Engineer: The target is a two-component system response regulator from Nocardioides.

Target sequence: MRAPVLLVGYDAAGVRRTRDDFISGGLTNPVLACEDGHEAVAYVLGRAPYAERADHPLPVVLVTALRLPLGSAEEVLRVLRADAGLRRLPVVVTGGDPGDEEIAALHRHGATYLSGHVAARALLDVVRGLNLPWALERPESEG

Starting binder: MSEEAEKAFRNRVYRILELLKKEFPSLRIVKERREGDDRLMFILADDKGVLYLMQFYNKNGLFMSFIFDLDQ

All structures and changes in binding here come from computation rather than measurement.

Is the predicted effect of E23H+F66Y on affinity positive, negative, or null?

Analyst: Positive, so this variant becomes the reference. On the binder's first helix, H23 lies against target R108 as the glutamate did. On its fourth strand, Y66 keeps the contact with target T112 and also reaches V126, though binder F63 loses touch with target I103. The tyrosine's longer reach may help, but the two mutations share the credit.

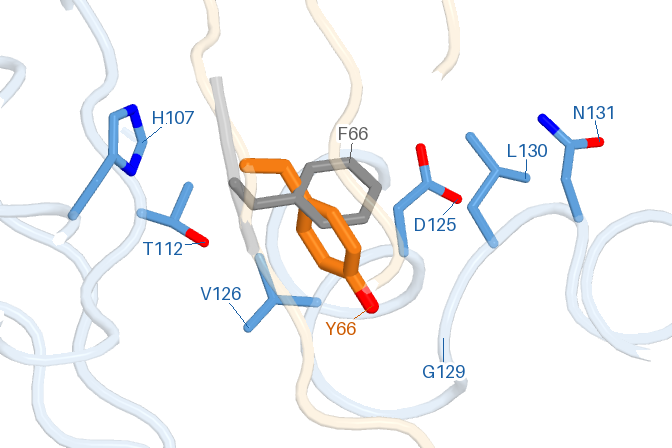
F66Y near target T112 and V126, with the old side chain gray, the new one orange and target residues blue. Throughout, dashed lines are the polar contacts of just the one model drawn; the text goes by what most predictions agree on, which may be fewer bonds.

Engineer: Relative to that reference, is L62V+S65K expected to bind more tightly or more loosely?

Analyst: Far more loosely, with no reliable placement on the target. Both positions are in the fourth strand. L62 rested on target L114, while S65 hydrogen-bonded to target H107 and paired its backbone with Y113. A long lysine may not fit where serine did, though the shorter valine could also contribute.

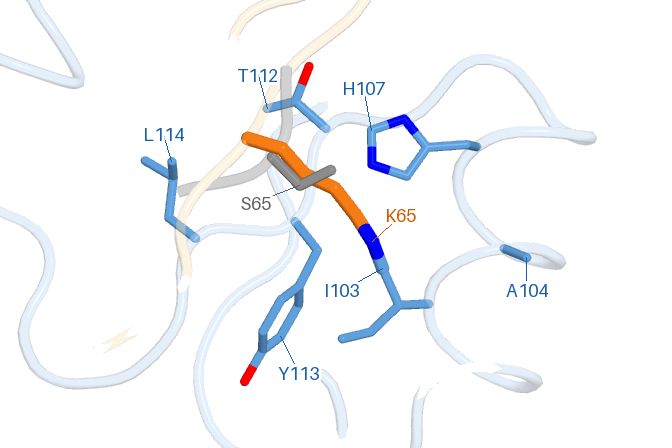
S65K with target H107, Y113 and L114.

Engineer: Does R12Y+L70W improve predicted recognition of the target?

Analyst: No, it worsens sharply, and the binding mode becomes uncertain. R12, in the first helix, formed a salt bridge with target D100, and loop residue L70 touched target A135. Tyrosine lacks the charge for that bridge and tryptophan adds considerable bulk, so either could be responsible.

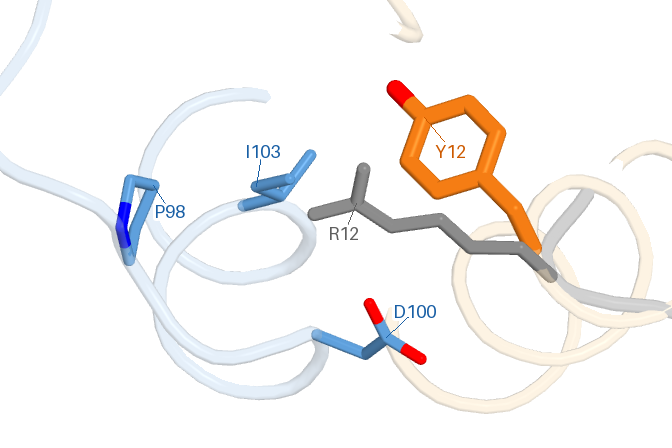
R12Y, overlaid on the reference pose, with target P98, D100 and I103.

Engineer: Is the computed effect of R12V+I16Y+L20Q positive, negative, or null?

Analyst: Strongly negative, and no dependable complex emerges. All three lie along the first helix, where R12 paired with target D100, I16 sat against D100 and I103, and L20 against H107 and R108. Removing a charge, adding a ring and making a nonpolar site polar all at once leaves the cause open.

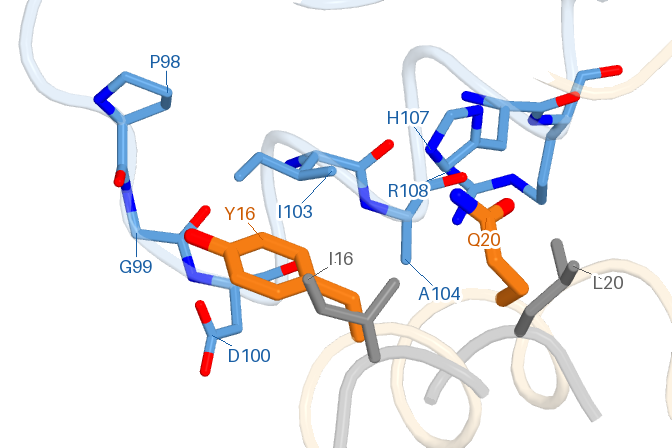
I16Y and L20Q, overlaid on the reference pose, with target D100, I103, H107 and R108.

Engineer: Is F24Y+M54S a tighter or a looser binder in the predictions?

Analyst: Neither; it about matches the reference, which stays. Loop residue 24 meets target R108 with either ring. In the third strand, serine only grazes target H107, where methionine made fuller contact, and binder L70 leaves target A135. Those contacts seem dispensable, unless the tyrosine compensates.

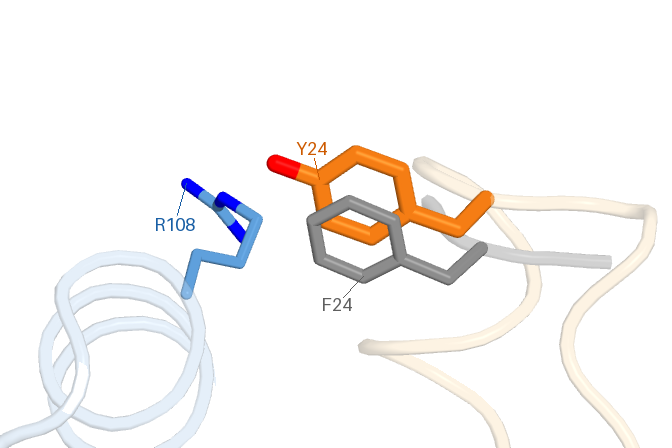
F24Y beside target R108.

Engineer: Does I16Y alone improve modelled recognition?

Analyst: No, it becomes much worse, and the binder has no convincing position. Isoleucine fitted against target D100 and I103, and I infer that the space between the helices is too tight for tyrosine. This mutation would suffice to explain the earlier triple's result, which therefore says little about R12V or L20Q.

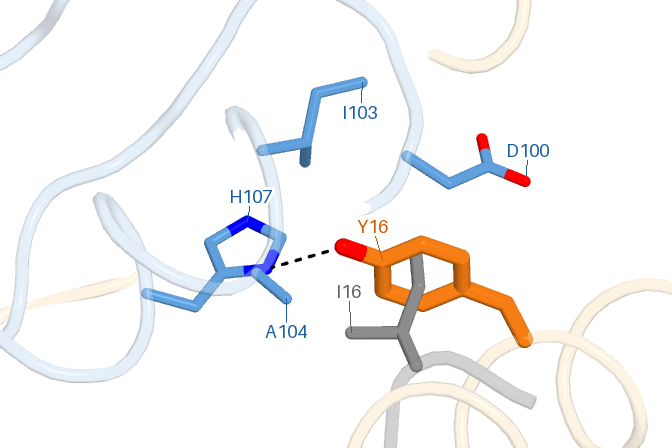
I16Y among target D100, I103, A104 and H107.

Engineer: What sign does the predicted effect of E32V take?

Analyst: Negative. In the first strand, glutamate only brushed target W134, and valine makes no lasting contact. Binder V30 loses target P139, while binder F56 gains H107. These small shifts don't clearly explain the decline.

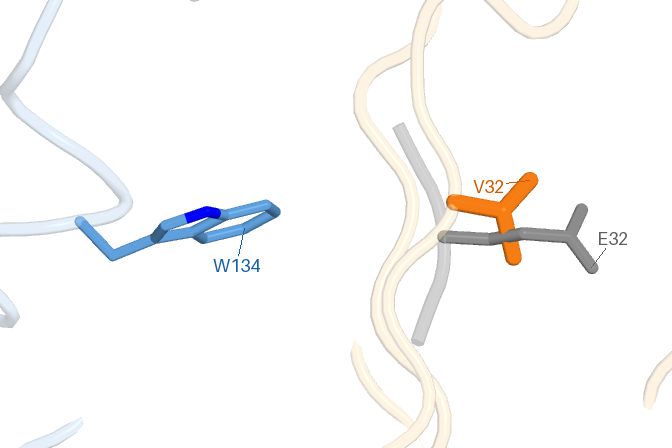
E32V near target W134.

Engineer: Should R12M+L20F bind more tightly or more loosely than the reference?

Analyst: Much more loosely, by prediction, and its placement is unreliable. Methionine cannot replace the salt bridge to target D100, and phenylalanine may crowd target H107 and R108, where leucine fitted. Every variant lacking R12 has fared badly, but each carries other mutations too.

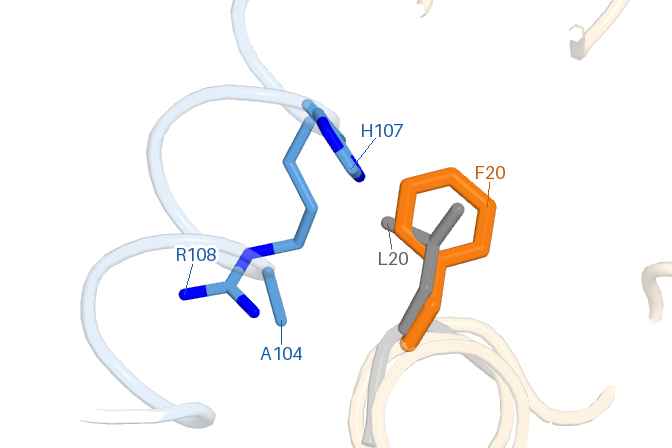
L20F with target A104, H107 and R108.

Engineer: Is L19Y+F24L predicted to recognize the target better?

Analyst: Yes, and it becomes the reference. On the first helix, Y19 covers target D100 and E101 as leucine did, and L24 stays against target R108. Binder V30 and L70 actually lose their contacts with target P139 and A135. With no new partners, the contacts don't account for the gain or show which mutation provides it.

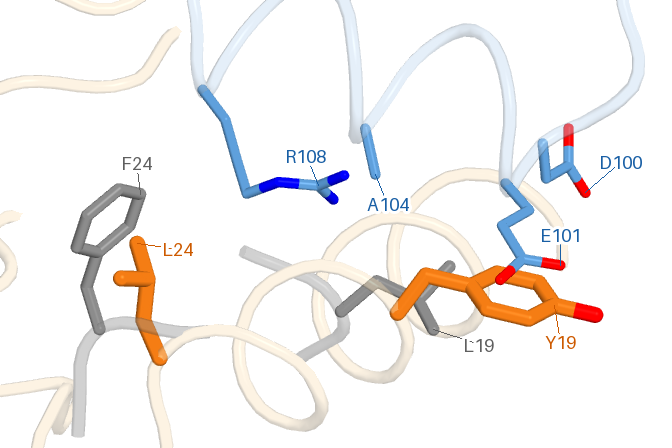
L19Y and F24L with target D100, E101, A104 and R108.

Engineer: Is the expected effect of M54Q on affinity positive, negative, or null?

Analyst: Positive, so Q54 is carried forward. Glutamine keeps methionine's contact with target H107 and adds a hydrogen bond to it. Binder F56 also settles against H107, and F63 regains target I103. The histidine seems to favor a polar partner with enough reach, which would fit the short serine bringing no gain earlier.

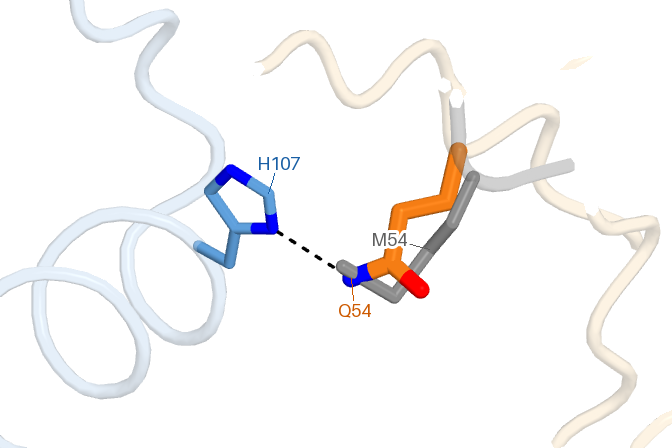
M54Q beside target H107.

Engineer: Does R39I+Q54F+F68Q come out tighter or looser in the predictions?

Analyst: Far looser. Position 39, in the second strand, has no stable target contact either way. F54 gives up the hydrogen bond and hardly reaches target H107, while Q68, in the fourth strand, loses phenylalanine's hold on target V126 and G129. The binder shifts, with L62 meeting target L114 but K31 and R33 leaving W134. The changes at 54 and 68 are the likelier causes, though neither is isolated.

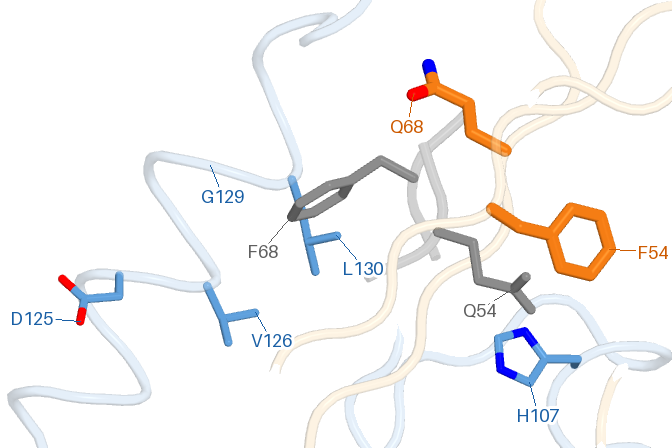
F68Q and Q54F with target H107, D125, V126 and G129.

Engineer: Does Y19K+E32W improve computed recognition?

Analyst: No, it falls steeply. K19 still lies against target D100 and E101, but forms no salt bridge despite its charge. W32 only skims target W134, as glutamate did, and binder R12 loses its packing against D100. The contacts explain little of so large a drop. Replacing E32 was unfavorable before, so the lysine cannot be singled out.

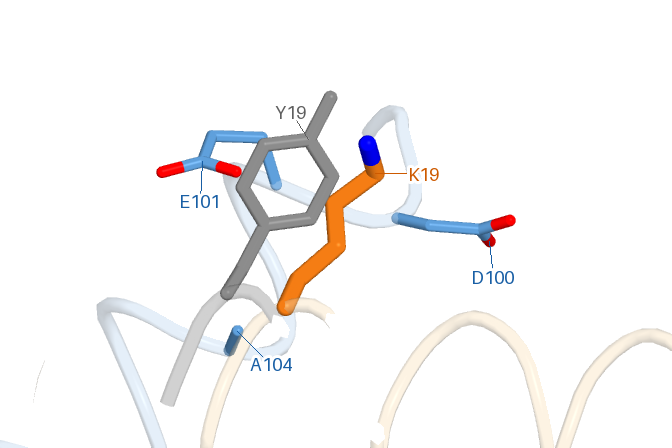
Y19K near target D100, E101 and A104.

Engineer: Is the modelled effect of D71T positive, negative, or null?

Analyst: Essentially null, so the reference stands. Neither side chain at this loop position near the binder's end engages the target consistently, which probably explains why the charge matters little.

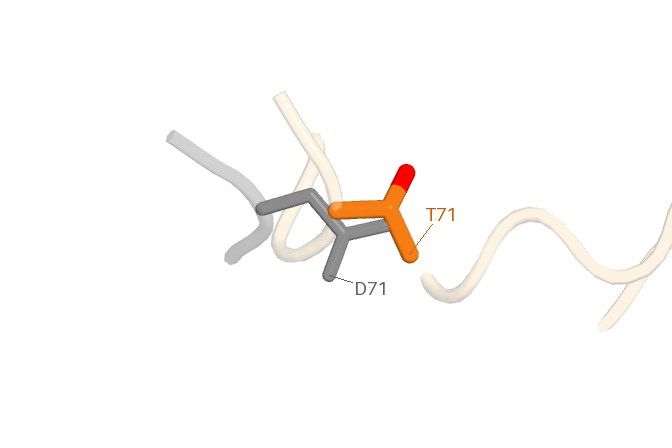
D71T, with no target residue close enough to draw.

Engineer: Is Y57I+M64D+I67Y predicted to be tighter or looser?

Analyst: Tighter, and all three enter the reference. Position 57, in the third strand, has no sustained target contact before or after. In the fourth strand, D64 keeps methionine's contact with target L114 and adds hydrogen bonds to the side chain and backbone of S115. Y67 trades target H107 for A111, keeps G110, and hydrogen-bonds through its backbone to T112.

Nearby, binder Y66 gains target L114, D69 forms a salt bridge with target R88, and L70 reaches target L132. Binder F63 loses its packing on target Y113 and its backbone pairing with S115. The strand appears better anchored overall, but no single mutation can claim that.

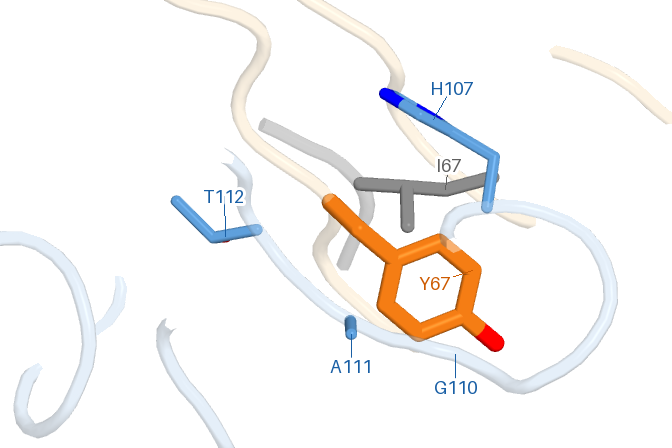
I67Y with target H107, G110, A111 and T112.

Engineer: Does D38N improve predicted recognition?

Analyst: No; recognition is about the same, and D38 stays. This binder loop residue makes no persistent target contact as either aspartate or asparagine, so there is apparently little to gain or lose.

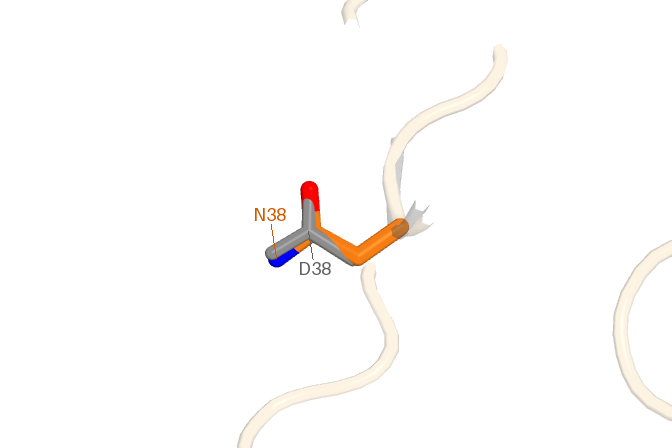
D38N, with no target residue near enough to show.

Engineer: Is the computed effect of F63G positive, negative, or null?

Analyst: Strongly negative, leaving no trustworthy binding mode. F63 set its ring against target I103 while its backbone hydrogen-bonded to S115. Glycine removes that nonpolar surface and probably loosens the fourth strand as well.

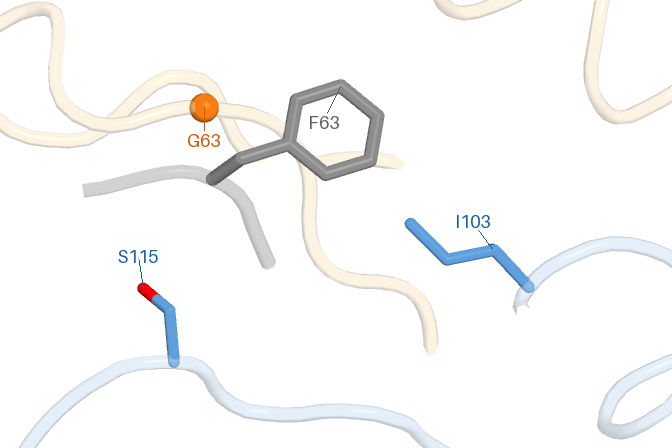
F63G, overlaid on the reference pose, with target I103 and S115.

Engineer: Is F42I+F68R expected to bind more tightly or more loosely?

Analyst: More loosely. In the second strand, F42 had only marginal contact with target W134, and isoleucine has none that lasts. F68 covered target D125, V126 and G129, whereas arginine keeps only G129. Binder Y67 moves from target A111 to H107, S65 stops packing on H107, and D69 loses its salt bridge to target R88. As with glutamine, a polar residue at 68 seems a poor match for this patch, though both came with other mutations.

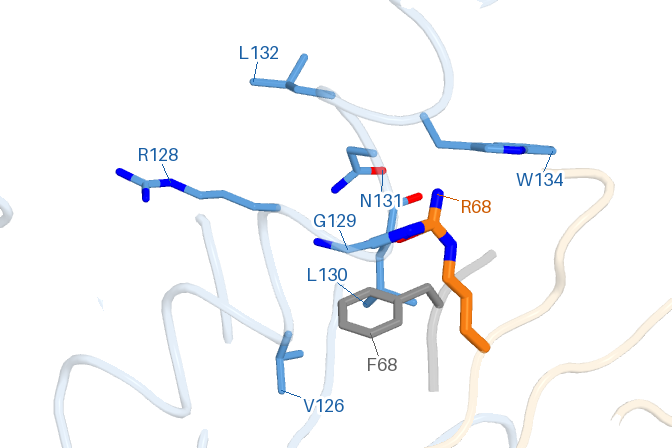
F68R with target V126, G129, N131 and W134.

Engineer: Which design is best overall?

Analyst: The one carrying L19Y+E23H+F24L+M54Q+Y57I+M64D+F66Y+I67Y. It is predicted to bind far better than the start, with a confidently modelled interface.

Final binder: MSEEAEKAFRNRVYRILEYLKKHLPSLRIVKERREGDDRLMFILADDKGVLYLQQFINKNGLFDSYYFDLDQ

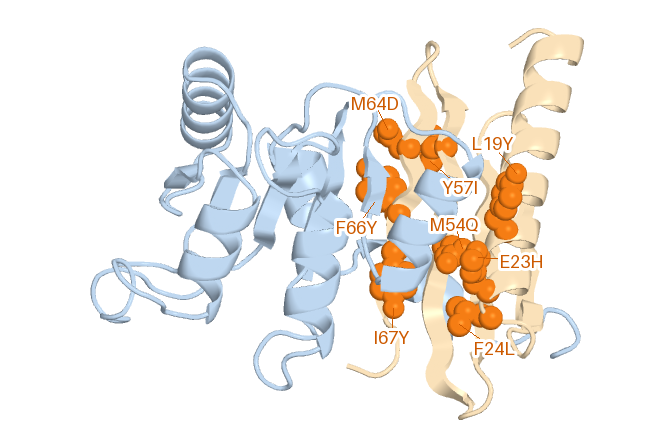
The final complex, with the target pale blue, the binder pale orange and side chains that differ from the start as orange spheres.

Engineer: What does this target want from a binder?

Analyst: The predictions favor a strand running along target residues 110 to 115, held by backbone hydrogen bonds. On that binder strand, they favor phenylalanine at 63 against target I103, a small polar S65 beside H107, and a nonpolar ring at 68 over V126 and G129. D64 bonding to target S115, tyrosines at 66 and 67, and D69 pairing with target R88 belong to the best design, though their individual contributions are unresolved. The clearest single gain is glutamine at binder position 54, hydrogen-bonded to target H107.

On the binder's helix, they favor R12 and R15 paired with target D100, a compact nonpolar I16 against I103, and Y19 over D100 and E101, with L20, H23 and the adjoining L24 around target R108. Binder K31, R33, M41, I43 and L53 surround target W134.

The clearest things to avoid in the binder are tyrosine at 16, glycine at 63 and valine at 32. Losing R12, enlarging S65, changing L20 or making 68 polar also looks unfavorable, although that evidence comes only from combined mutations.